The surface covered by the binder centred on a helix of the target, a nuclear transport factor 2 family protein from Betaproteobacteria. Charged and hydrophobic side chains lined this helix, flanked by loops and by strands bearing aromatic residues. The binder was a 65-residue miniprotein. All structures and binding effects described here came from computation, and none was measured in a laboratory.

Target sequence: MTLHVIGRAAAIVFLTAAVTHCSRSDPERELRSAIAAMARAIEQREPTVFLDSVADDFSKESGTFGKHEVRRLLNGVHLRNEKISINAVVSEVRIEGERAHAKVRVVARGSSGLLPERGQSWNFDSVWRRESGGWKIFNADWE

Starting binder sequence: SLEEKLKELVEKARKDPSNLKELEEYAKENGLSEEQLDEFMYVVLAPIFFGGPSEPVDEFLEKIQ

Folding the sequences together gives this model.
């Protein structure tokens, strides 16, 4: 009698493991999707959505610029521009377990303010960490 | 004056961005609203983040008198 119960428990465990192993998520694709979503958040004037992908311990230059400064800057961009267009091209991704590096060229253009009609571009070197809510950027440098 | 002190703190923060917190706190304590802080800090930060010539803070500071 107990043999059938043991067999059922083993089958349930195998099915659960198979379901979790059948995840088709590709860490690189997930990161590229997160970067694209951040660009759309800027265009749609959704700074909270953008900042959800920024780690709370985000820093540029050893903590000189943190998430708070990014929020101020983003809000100012929205105050200064009626329309914003963002093109973000990922040129390199390296996944290292729960961390990743991404090189991203960003071209931004606006209707007024700092963003010229032709667009202005930057090259970002970014470091990301996988957290419970997805990939979050925790360090970046740019030119 | 408020304007003179803000100019001093802007210069200090542009030279060493670790001073940005002091600048923002001073501005907030001296009556800038959250929206004014967004614009002010954008003017201060934009040359650092995006490059290019510094936008003069003088025009902004004249507006908040």
């Amino acid at each position: 009698m107990t043999l059938h119960v043991i067999g059922r428990a083993a089958a349930i465990v195998f099915l659960t493991a198979a379901v979790t192993h059948c995840s088709r998520s590709d860490p690189e694709r997930e990161l590229r999707s997160a970067i694209a979503a951040m660009a759309r958040a800027i265009e749609q004037r959704e700074p909270t959505v953008f900042l959800d992908s920024v780690a709370d311990d985000f820093s540029k230059e050893s903590g000189t610029f943190g998430k708070h400064e990014v929020r101020r800057l983003l809000n100012g961009v929205h105050l200064r521009n009626e329309k914003i267009s963002i093109n973000a091209v990922v040129s390199e991704v390296r996944i290292e377990g729960e961390r990743a590096h991404a090189k991203v060229r960003v071209v931004a253009r606006g209707s007024s303010g700092l963003l010229p009609e032709r667009g202005q571009s930057w090259n970002f070197d970014s470091v990301w960490r996988r957290e419970s809510g997805g990939w979050k950027i925790f360090n970046a440098d740019w030119e | 004056s408020l304007e003179e002190k803000l100019k001093e703190l802007v210069e200090k923060a542009r030279k060493d961005p670790s001073n940005l917190k002091e600048l923002e706190e001073y501005a907030k304590e001296n009556g800038l609203s959250e929206e004014q802080l967004d614009e002010f800090m954008y003017v201060v930060l934009a040359p650092i983040f995006f490059g290019g010539p510094s936008e003069p803070v003088d025009e902004f500071l004249e507006k908040i008198q």

The binder met the target mainly through its second and third helices. Each variant carried one or more binder mutations and was compared with the baseline, the best design up to that point.

The first mutation, D38E, lengthened an aspartate in the third helix that formed a salt bridge with target R72 and a hydrogen bond with N75. Following D38E, predicted binding was reduced. The glutamate kept both interactions, while binder E55 lost its salt bridge to target R80. The longer, more flexible side chain may have cost more to hold in place. The starting design remained the baseline.

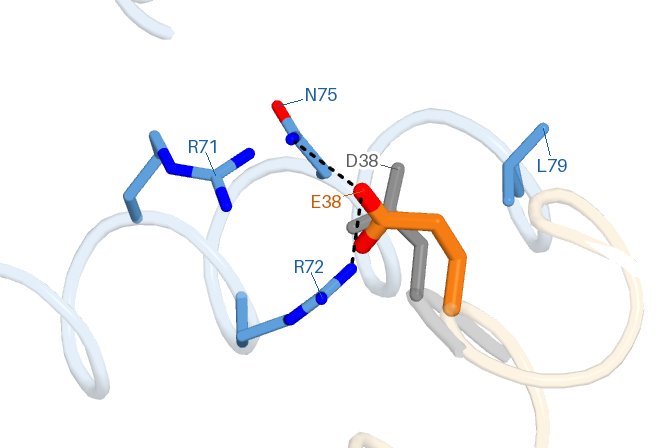
D38E near target R72 and N75, with the old side chain in gray, the new one in orange and target residues in blue. Each close-up shows one of several predicted models, with close polar atoms joined by dashes; the text goes by what most predictions agree on, which may be fewer bonds.

Y42F+E55M removed the hydroxyl from a third-helix tyrosine lying against target L73, G76, V77, R80 and L114, and replaced the loop glutamate paired with R80. With both mutations made, binding was expected to be far better. F42 kept the same neighbours, M55 only grazed R80, and binder M41 gained contact with target E69 and L73. This comparison alone could not divide the credit. Both mutations were carried into the new baseline.

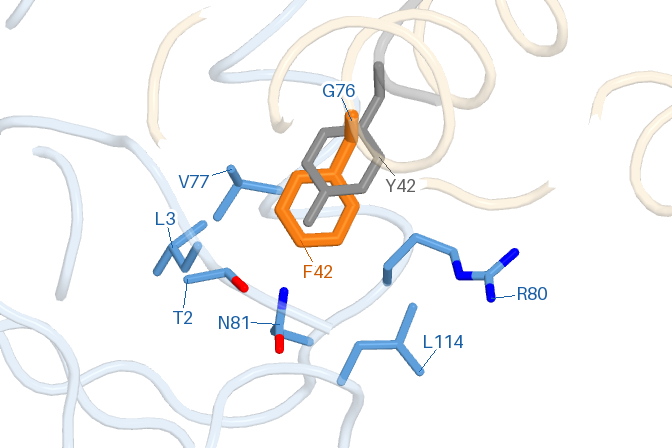
Y42F beside target G76, V77, R80 and L114.

E24A shortened a second-helix glutamate that hydrogen-bonded to target H68 and paired with R72, although it also lay near the like-charged E69. For E24A, predicted binding was much lower. Alanine made no lasting contact, suggesting that this position needed a polar group able to reach the target helix.

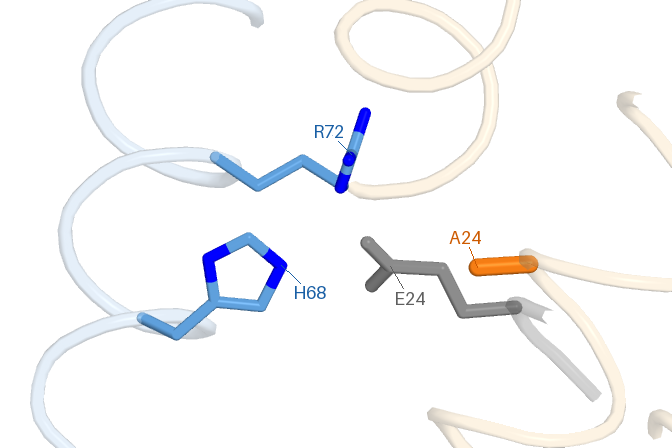
E24A opposite target H68 and R72.

E34R reversed the charge of a third-helix residue that held target R72 through a salt bridge and a backbone hydrogen bond. Judged against the baseline, E34R conferred greatly diminished binding in the prediction. The variant could not be placed reliably on the target, plausibly because one arginine now repelled another.

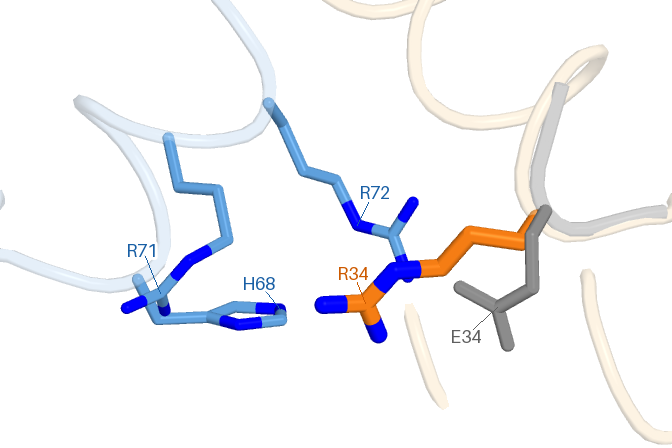
E34R near target H68, R71 and R72, with the variant laid onto the baseline's pose.

L37Y put an aromatic ring in place of a third-helix leucine resting against target R72. The substitution reduced predicted affinity. Tyrosine still touched R72 and found no new partner, so its extra bulk may simply have fitted less well.

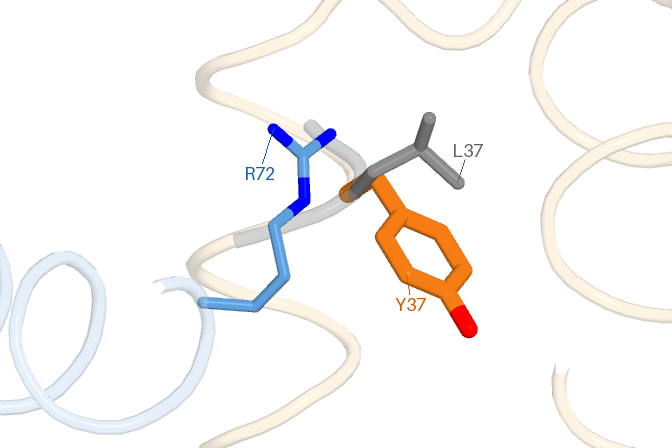
L37Y beside target R72.

S18V+F50M changed a second-helix serine that brushed target T64 and a phenylalanine at the end of the third helix. The phenylalanine lay against target L73, W122 and W142, with a backbone hydrogen bond to W122. This variant was predicted to perform far worse than the baseline. V18 settled against T64, while M50 kept the tryptophans but lost L73. Poorer filling of that hydrophobic site was a possible cause, though the mutations were not separated.

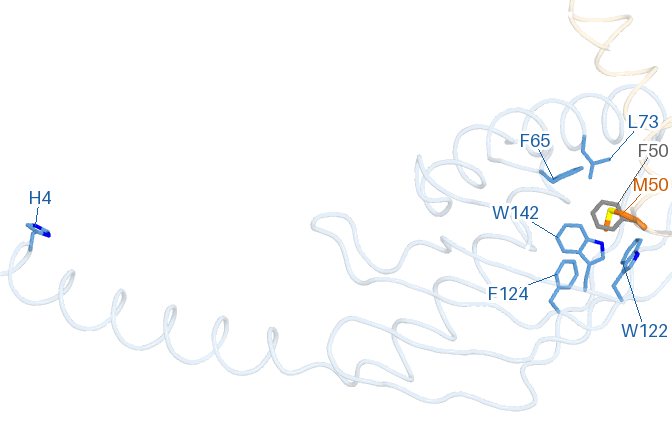
F50M among target L73, W122, F124 and W142.

G51L+G52S gave side chains to two loop glycines, the first barely reaching target Q120 and the second making no regular contact. Following these mutations, modelled binding was sharply reduced. L51 met target W122 and S52 skimmed L114, but the binder shifted, and its E35 and E39 left target L79. Glycine allows backbone angles that other residues resist, and the loop may have relied on that freedom.

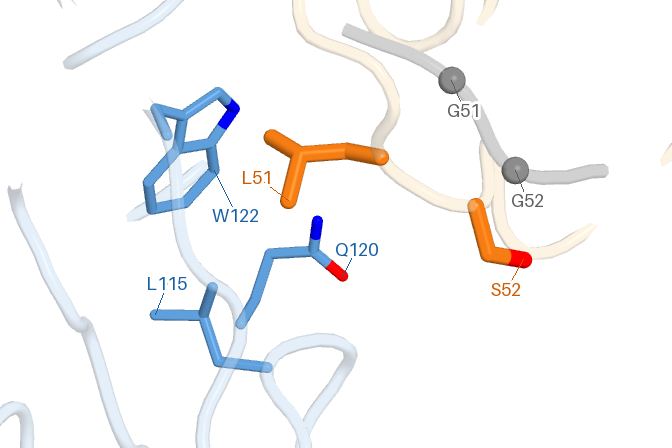
G51L+G52S near target L115, Q120 and W122, with the old binder laid onto the new pose.

E24N returned to the glutamate facing target H68, E69 and R72, this time with a neutral amide. With this mutation, binding was expected to be comparable. Asparagine gave up the bonds to H68 and R72 but hydrogen-bonded to E69, which the glutamate would have repelled. Together with E24A, this suggested that hydrogen bonding mattered more here than charge. The baseline kept E24.

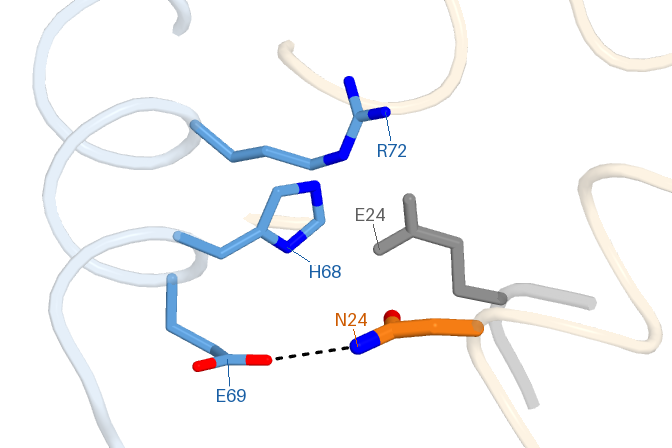
E24N facing target H68, E69 and R72.

D38R+E39D altered the aspartate bound to target R72 and N75, and shortened the next glutamate, which lay along L79 and paired with R80. For this pair, computed binding was much lower. No dependable binding arrangement emerged. Repulsion between R38 and target R72 was plausible, but the shorter reach of D39 could also have contributed.

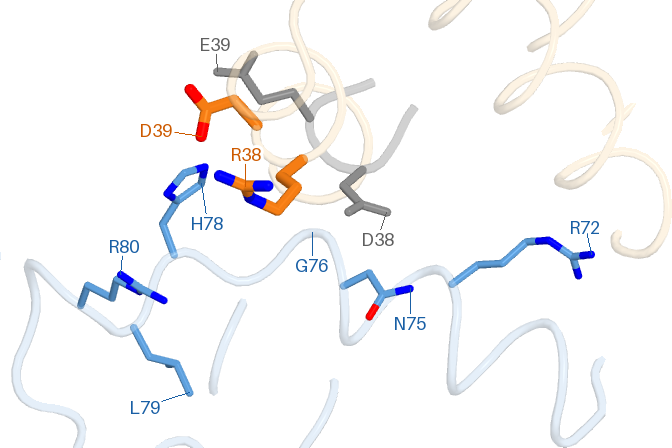
D38R+E39D near target R72, N75, L79 and R80.

F50Y added a hydroxyl to the ring lying among target L73, W122 and W142. Relative to the baseline, it conferred severely diminished predicted binding. The binder's position became uncertain, leaving no trustworthy contacts to inspect. The hydroxyl may have been too polar or too large for this hydrophobic site.

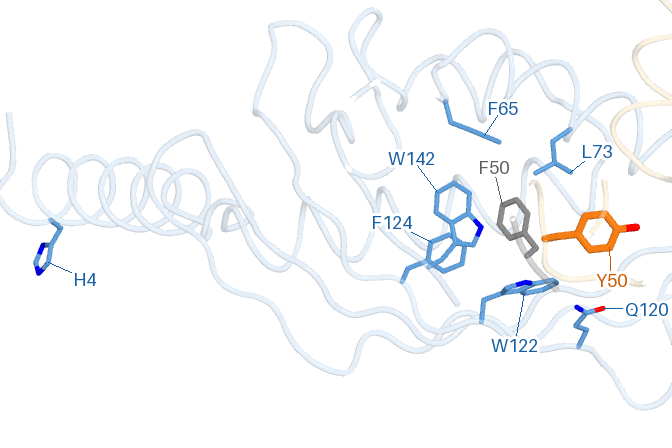
F50Y among target F65, L73, W122 and W142.

F42M exchanged the ring contacting target L73, G76, V77, R80 and L114 for a flexible chain. The substitution was about neutral for predicted affinity. Methionine kept all those neighbours except L73, so a ring did not appear essential for covering the patch. F42 stayed in the baseline.

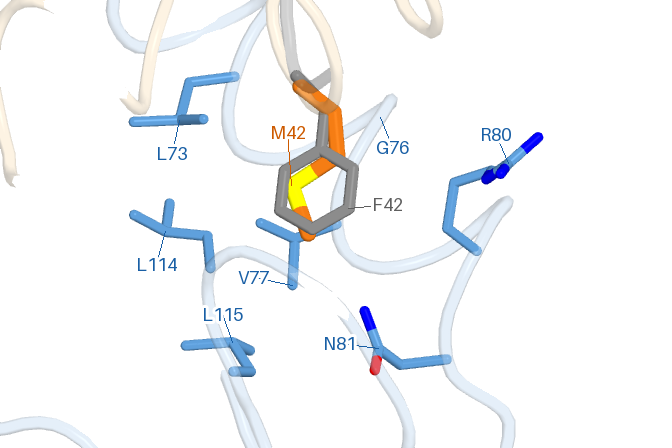
F42M beside target L73, G76, V77, R80 and L114.

P47L replaced a third-helix proline that had no persistent contact with the target. The variant was predicted to perform much worse than the baseline. Leucine made no lasting contact either, but the binder moved and its E24 lost target H68. Proline tends to bend a helix, and that shape may have positioned the contacting residues.

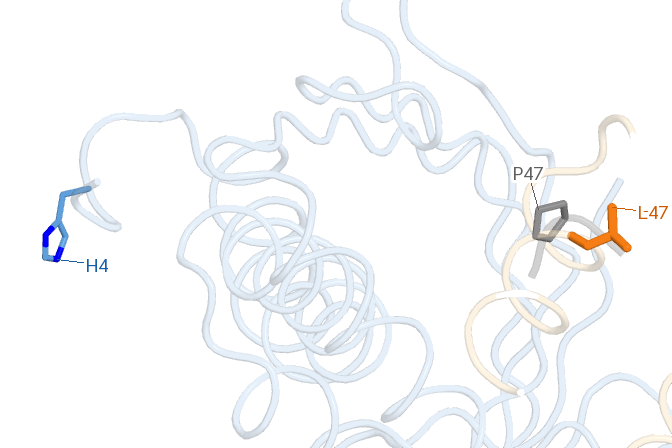
P47L shown with target H4.

S18A+L37F changed the serine at the edge of target T64 and the leucine against R72. Following these mutations, predicted binding was greatly reduced. Both new residues made essentially the old contacts, which left the loss unexplained. L37Y hinted that a ring suited position 37 poorly, but S18A could not be excluded.

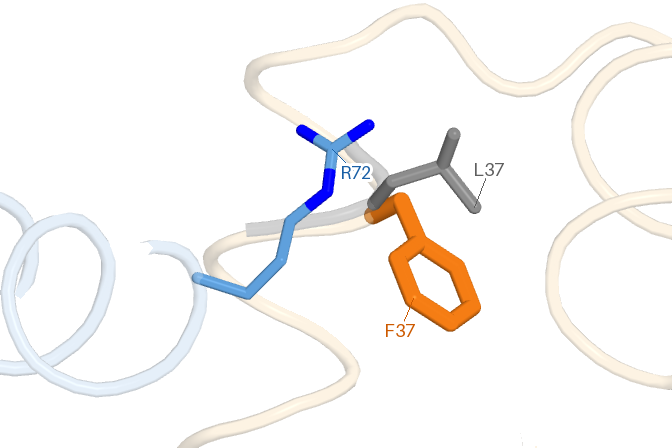
L37F beside target R72.

D38N+E39R neutralised the aspartate paired with target R72 and reversed the charge of the glutamate paired with R80. With both made, binding was expected to be far poorer. N38 still hydrogen-bonded to R72, but both salt bridges were gone and R39 sat near the positive R80. The pair probably spoiled the charge match with this basic surface.

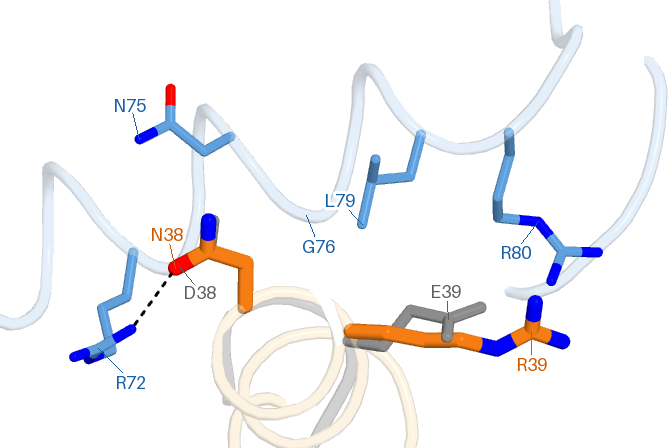
D38N+E39R opposite target R72, N75, L79 and R80.

P47I placed a branched side chain at the proline that stood clear of the target. For P47I, modelled binding was much lower. Isoleucine also stood clear, and again the binder shifted and its E24 lost target H68. The repeated pattern supported a structural role for proline.

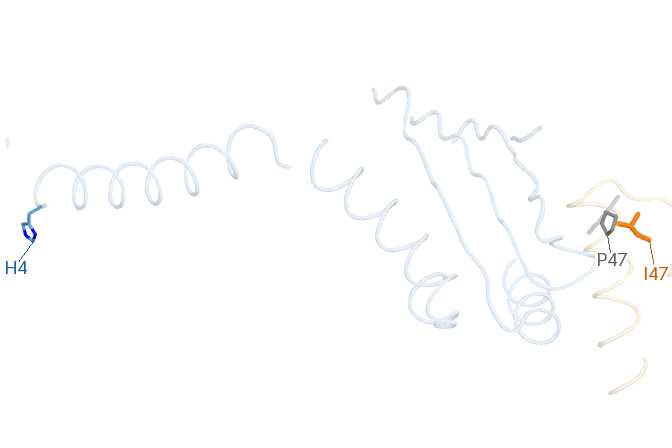
P47I shown with target H4.

E24N+G51T changed the glutamate bonded to target H68 and R72 and the glycine just reaching Q120. Compared with the baseline, the pair conferred much weaker predicted binding. T51 made a backbone hydrogen bond to Q120, but N24 now only brushed the target helix. Since E24N alone had been tolerated, suspicion fell on G51T, alone or in combination, perhaps through a stiffer loop.

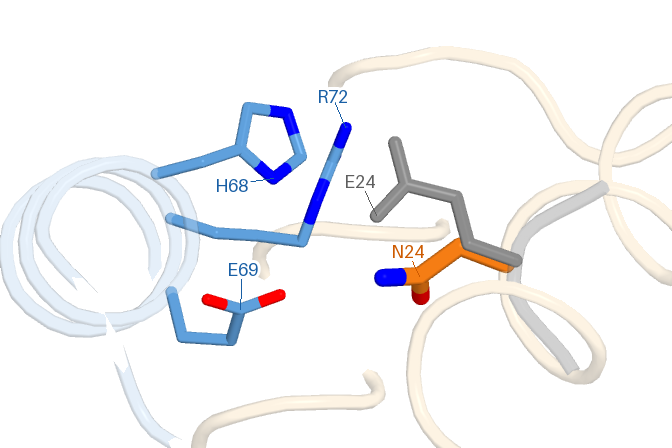
E24N near target H68, E69 and R72.

F42Y restored the hydroxyl to the ring against target L73, G76, V77, R80 and L114. The substitution enhanced predicted affinity. Tyrosine lost L73 but gained L115, and it hydrogen-bonded to target N81 and the backbone of S112, L114 and L115. Neither phenylalanine nor methionine had made these bonds, which probably explained the gain. This variant, with Y42 and M55, became the baseline.

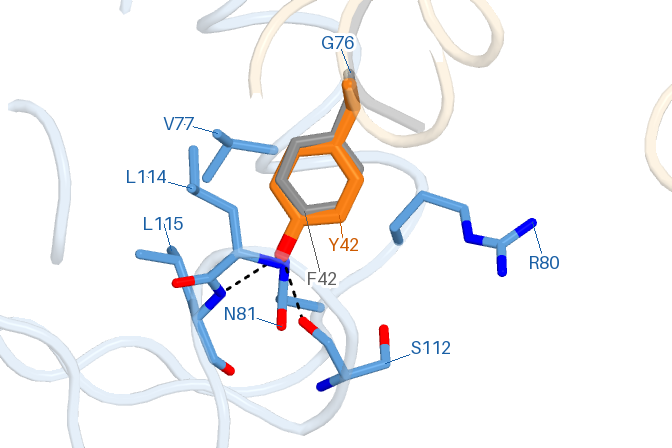
F42Y among target R80, N81, S112, L114 and L115.

F50I replaced the ring that now touched target L73, L114, W122 and W142. The variant was predicted to perform far worse than the baseline. Isoleucine retained W142 and the backbone hydrogen bond to W122, but lost the other contacts. Hydrophobicity alone seemed insufficient without the size and flat shape of phenylalanine.

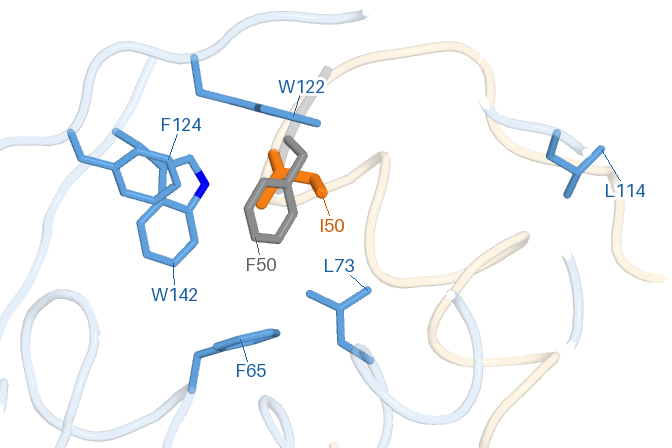
F50I among target L73, L114, W122 and W142.

The best design overall was the F42Y variant, predicted to bind far better than the start, with a confidently modelled interface.

Final binder sequence: SLEEKLKELVEKARKDPSNLKELEEYAKENGLSEEQLDEFMYVVLAPIFFGGPSMPVDEFLEKIQ

Because position 42 had returned to tyrosine, only E55M distinguished it from the start, so the net gain belonged to that mutation. The contacts did not explain why giving up a salt bridge to target R80 helped.

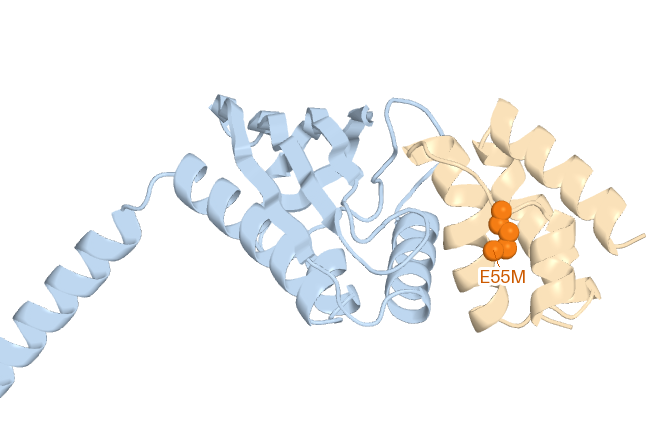
The final complex, with the target in pale blue, the binder in pale orange and the changed side chain, M55, as orange spheres.

The predictions favored a binder that met the target's R72 and R80 with acidic residues at positions 34, 38 and 39, preferring aspartate to glutamate at 38. They also favored leucine at 37 and a hydrogen-bonding side chain at 24. Tyrosine suited position 42, where it covered the target helix and bonded to the neighbouring loops, and phenylalanine suited position 50, against target L73, W122 and W142. Methionine was preferred to glutamate at 55. The changes to avoid were positive charges facing the target's arginines, rings at 37, a hydroxyl or an aliphatic side chain at 50, and replacement of P47 or, less certainly, the loop glycines, which appeared to shape the interface while scarcely touching it.